Q: The target is the tail terminator from Caudoviricetes: MSDPYAELVSYLHEAGQVVYTELPHDAPLHRLPCIDLQPAGPDVRLGGLNALGGDLVSIDVDLYVPVAYWQAGKAAEHARALRHHLSRFRIQSMCVVDVTRPKKLPDRNEHIRRLGMTATLAVMA

The starting nanobody, numbered sequentially along its chain, is: QVQLQESGGGLVQPGGSLRLSCAASGSSISIYNMGWYRQPPGKQREWVATIYDDGTTYYADSVKGRFAISRDNAKNTVYLQMNDLKPEDTAVYYCNAKYLLSVSWGQGTQVTVSS

A: All structures and binding outcomes here are computer predictions, not measurements.

Q: The first mutant combines Tyr58Arg and Leu100Asp. Tyr58, in CDR2, rests against target Leu29 and His30. Leu100, in CDR3, lies against target Glu77 and His78, and its backbone hydrogen-bonds to Gln17. How is the predicted favourability of binding affected?

A: It drops sharply, with no reliable pose. Both changes put charge where uncharged side chains packed, and aspartate may repel target Glu77, but their effects cannot be separated.

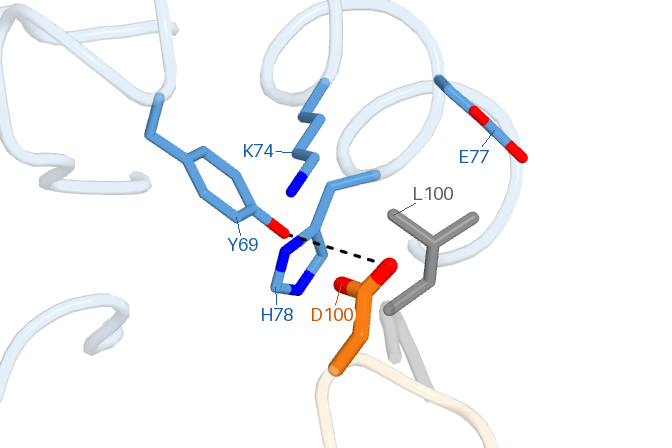
Leu100Asp near target Tyr69, Lys74, Glu77 and His78, with the old side chain gray, the new one orange and target residues blue. Here and below, any dashes link polar atoms that lie close in one sampled model; a bond that most other predictions lack is treated as absent in the text.

Q: Tyr52, in CDR2, touches target Leu32 and hydrogen-bonds to the backbones of Leu29 and Leu32. Is the binder improved by Tyr52Leu with Tyr58Met?

A: It appears not; predicted binding is far worse, and the pose is uncertain. Greasy replacements may not make up for two rings and Tyr52's hydrogen bonds.

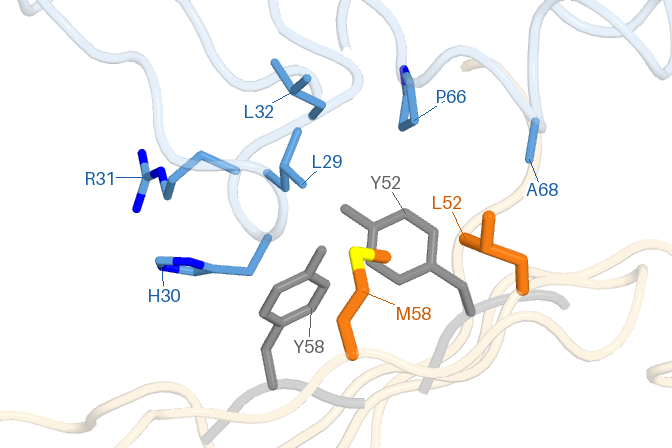
Tyr52Leu and Tyr58Met beside target Leu29, His30 and Leu32.

Q: With Tyr58Lys alone, replacing the ring against target Leu29 and His30, is the binder predicted to become less sticky?

A: Yes, much less, with no dependable pose. A flexible, charged chain probably cannot provide the same flat packing face.

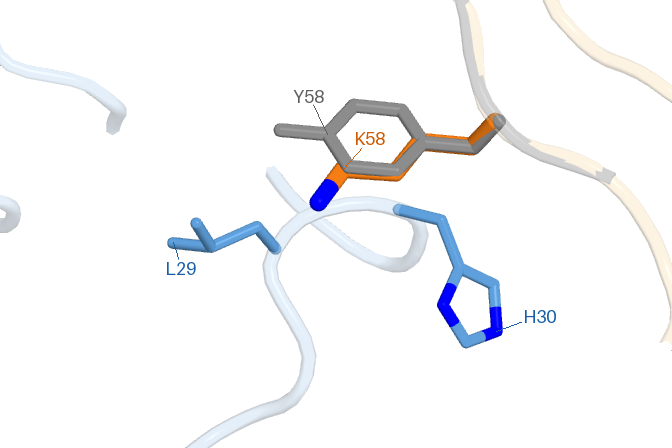
Tyr58Lys laid onto the earlier design's pose, near target Leu29 and His30.

Q: Tyr99, in CDR3, leans on target Lys74 and hydrogen-bonds to Glu77. Where does a mutant with Tyr99Leu and Tyr52Leu land relative to the running best?

A: Far below it in predicted binding, without a convincing pose. Leucine's side chain cannot make either tyrosine's hydrogen bonds, though which loss matters more is unclear.

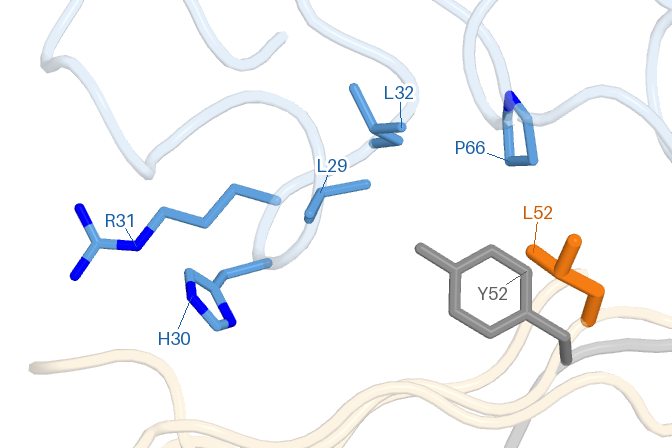
Tyr52Leu near target Leu29, Leu32 and Pro66.

Q: Hypothetically, would Tyr52Trp and Tyr58Glu, at the two tyrosines facing target Leu29, make binding worse or better?

A: Worse, the prediction says, and the pose is unresolved. Tryptophan's bulk or glutamate's charge could be responsible.

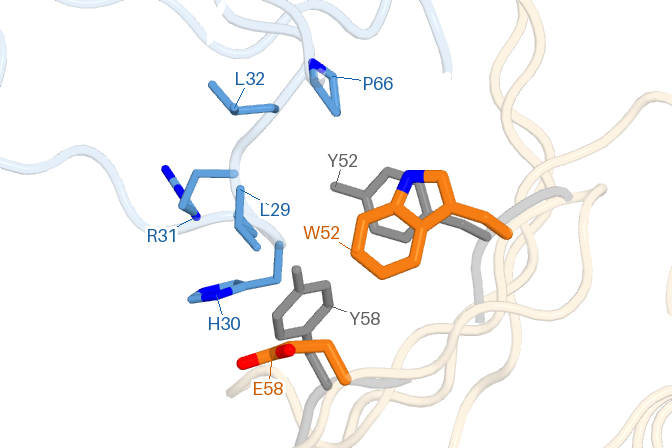
Tyr52Trp and Tyr58Glu beside target Leu29, His30 and Leu32.

Q: Ile31, in CDR1, hydrogen-bonds through its backbone to target Lys74. Would Ile31Glu be expected to raise or lower binding?

A: Neither, most likely. The backbone bond persists and no salt bridge appears, suggesting the side chain matters little. The starting design remains the running best.

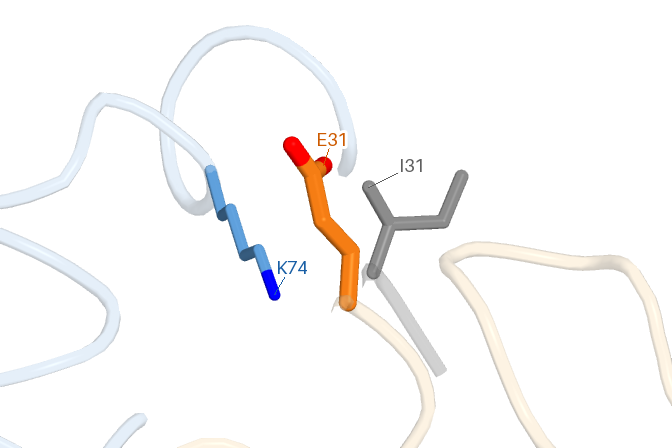
Ile31Glu near target Lys74.

Q: Asn33, also in CDR1, only grazes target Pro33. How does Asn33Ala affect the predicted favourability of binding?

A: It goes down, and the pose becomes doubtful. So light a contact does not explain the loss.

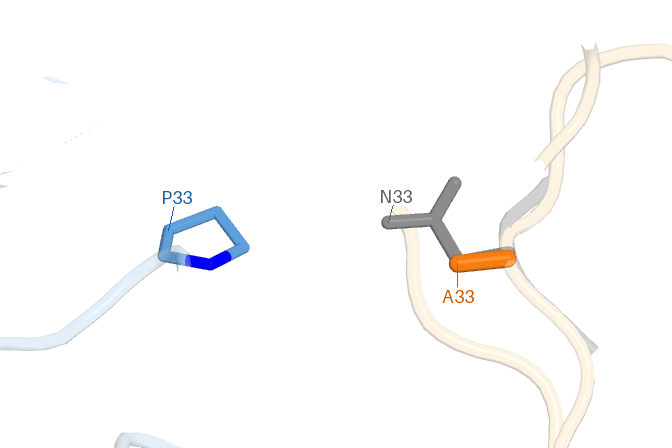
Asn33Ala near target Pro33.

Q: Lys98, in CDR3, just brushes target Gly16. Is the binder improved by Lys98Arg together with Asn33Phe?

A: It appears so in the prediction, and this becomes the running best. Phe33 nestles against target Leu32, Pro33, Pro66 and Tyr69, while Arg98 hydrogen-bonds to the backbone of target Pro33. The binder's Tyr52 loses its bond to target Leu32. Covering a hydrophobic patch and adding a hydrogen bond could both contribute.

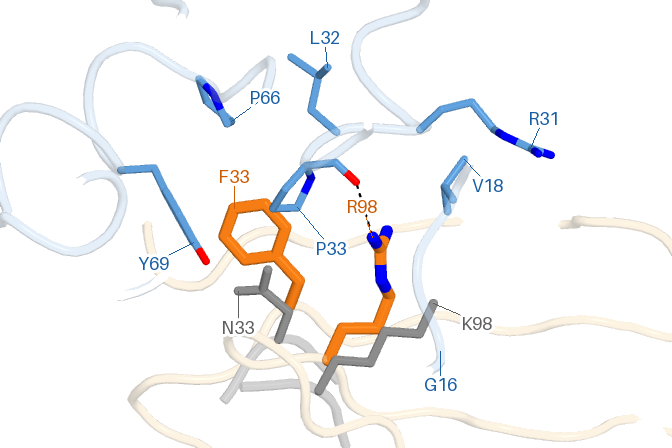
Asn33Phe and Lys98Arg among target Gly16, Leu32, Pro33, Pro66 and Tyr69.

Q: With Phe33Leu, replacing the ring on that patch, is the binder predicted to become less sticky?

A: Yes, less sticky. Leucine only skims target Leu32 and Pro33, although the binder's Tyr52 regains its bond to Leu32. Arg98 is still present, so the ring itself seems to matter, probably by reaching target Pro66 and Tyr69.

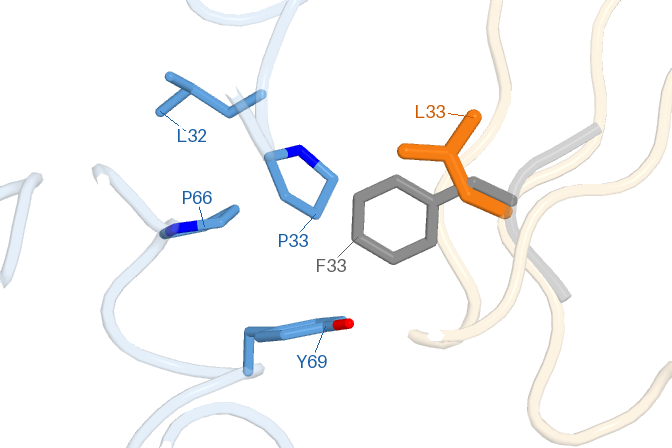
Phe33Leu near target Leu32, Pro33, Pro66 and Tyr69.

Q: Tyr58 still rests on target Leu29 and His30. Where does Tyr58Lys land against the current running best?

A: Far below it in predicted binding, again with no reliable pose. The gains elsewhere apparently cannot cover for this ring.

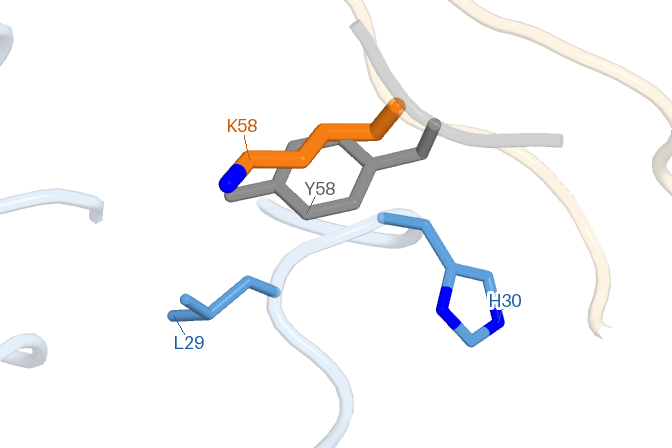
Tyr58Lys near target Leu29 and His30.

Q: Would Phe33Glu, on the hydrophobic patch, and Leu100Ile, beside target Glu77 and His78, make binding worse or better?

A: Worse, as modelled. Ile100 keeps leucine's contacts, but Glu33 hardly reaches target Leu32 and Pro33. The binder's Arg98 swaps its backbone partner from target Pro33 to Gly16, and Tyr52 leaves Pro66 while regaining its bond to Leu32. Lost ring packing is a plausible cause, though neither change is isolated.

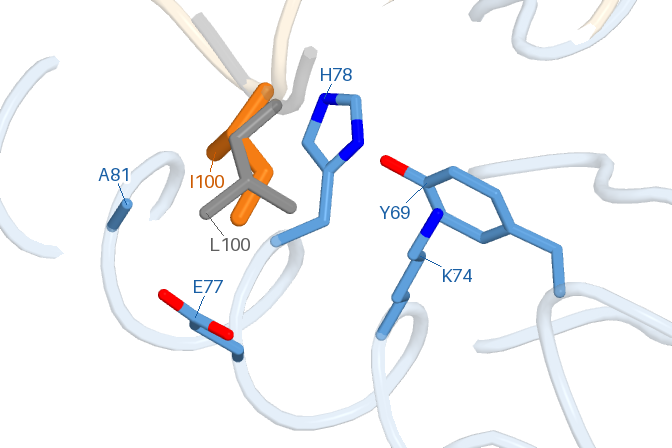
Leu100Ile near target Tyr69, Glu77 and His78.

Q: Arg98 bonds to the backbone of target Pro33, and Leu100 packs against target Glu77 and His78. Would Arg98Leu with Leu100Val be expected to raise or lower binding?

A: Lower it greatly, with no trustworthy pose. Leucine cannot donate arginine's hydrogen bond, and valine has less reach; either could matter.

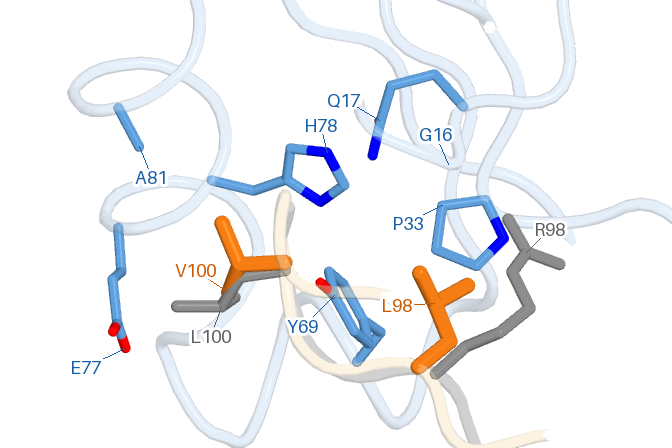
Arg98Leu and Leu100Val near target Gly16, Pro33, Glu77 and His78.

Q: How does Tyr58Phe, at the contact with target Leu29 and His30, affect the predicted favourability of binding?

A: It goes up, giving a new running best. Phe58 keeps both contacts, while the backbone of the binder's Leu100 switches its hydrogen bond from target Gln17 to Tyr69. The ring seems to be what this site needs, though the contacts do not clearly explain why dropping the hydroxyl helps.

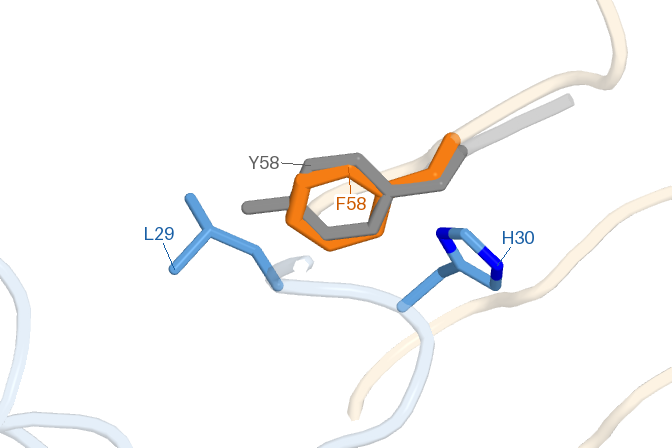
Tyr58Phe against target Leu29 and His30.

Q: Phe33 sits against target Leu32, Pro33, Pro66 and Tyr69. Is the binder improved by Phe33Trp?

A: It appears not; predicted binding worsens greatly and no clear pose emerges. The double ring may be too large for a space that phenylalanine fits.

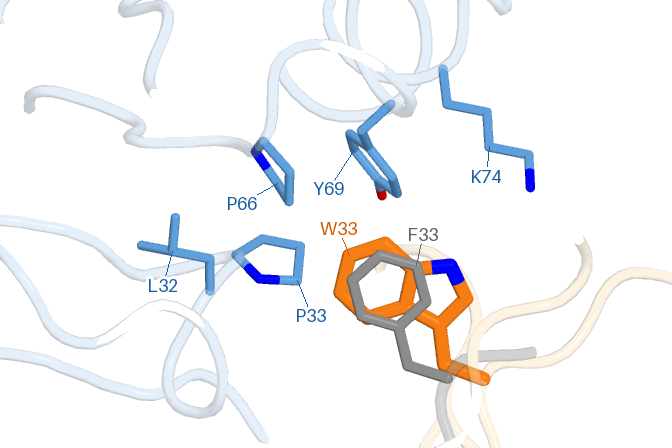
Phe33Trp near target Leu32, Pro33, Pro66 and Tyr69.

Q: Tyr52 now bonds to the backbone of target Leu29 and touches Pro66. Leu100 packs against target Lys74, Glu77 and His78. With Tyr52Phe and Leu100Phe, is the binder predicted to become less sticky?

A: Yes, far less, and the pose is uncertain. Position 52 loses its hydrogen-bonding hydroxyl, and a rigid ring at 100 may crowd the target's helix. The blame cannot be divided.

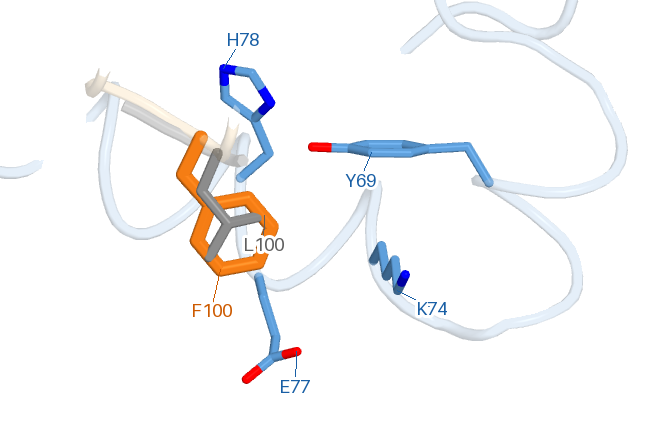
Leu100Phe near target Lys74, Glu77 and His78.

Q: Where does Phe33Pro with Phe58Leu land, replacing the rings on the target's Pro33 patch and its Leu29 and His30?

A: Far below the running best in predicted binding, with no credible pose. Both aromatic faces are gone, and proline may also distort the binder's backbone.

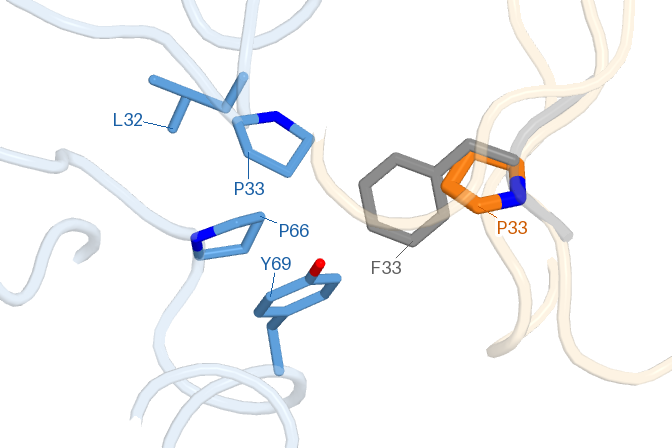
Phe33Pro laid onto the earlier design's pose, near target Leu32, Pro33, Pro66 and Tyr69.

Q: Leu100 lies against target Lys74, Glu77 and His78, its backbone bonded to Tyr69. Would Leu100Met make binding worse or better?

A: Better, by prediction, so it becomes the running best. Met100 keeps that packing, and its backbone bonds to target Gln17 instead. The binder's Ile31 and Tyr99 lose their contacts with target Lys74. A flexible, unbranched chain may fit the helix more comfortably, but the contacts alone do not account for the gain.

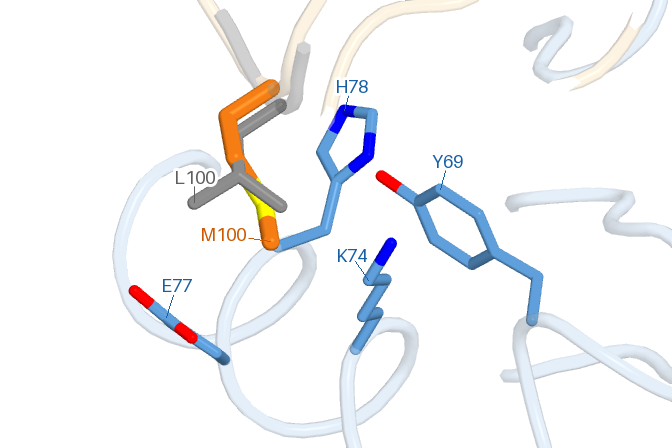
Leu100Met against target Lys74, Glu77 and His78.

Q: Which design is best overall?

A: The one carrying Asn33Phe, Tyr58Phe, Lys98Arg and Leu100Met. It has a confidently modelled interface and is predicted to bind far better than the start: QVQLQESGGGLVQPGGSLRLSCAASGSSISIYFMGWYRQPPGKQREWVATIYDDGTTFYADSVKGRFAISRDNAKNTVYLQMNDLKPEDTAVYYCNARYMLSVSWGQGTQVTVSS

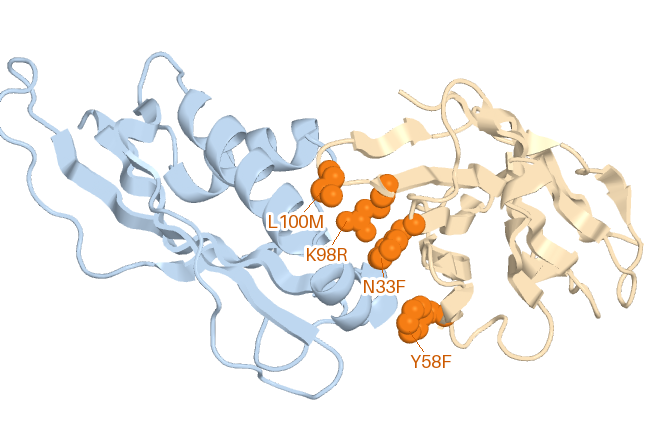
The final complex, with the target pale blue, the binder pale orange and side chains differing from the start as orange spheres.

Q: What does this target want from a binder?

A: The predictions favor phenylalanine at binder position 33, covering target Leu32, Pro33, Pro66 and Tyr69, and another at 58, against target Leu29 and His30. They favor methionine at 100, along the helix bearing target Lys74, Glu77 and His78. Tyr52 and Arg98 supply hydrogen bonds to the target's backbone and look worth keeping, though neither is changed alone.

The binder's framework Trp47 touches target His30, Asp53 forms a salt bridge with target Lys74, Leu101 packs against target Gln17, Ala81, Leu82 and His85, and Val103 meets target Gly16. These four positions are untested. Position 31 tolerates glutamate without predicted benefit.

The predictions argue against smaller or larger substitutes for Phe33, against losing the ring at 58, especially for a charged chain, and, more tentatively, against giving up Tyr52's hydroxyl.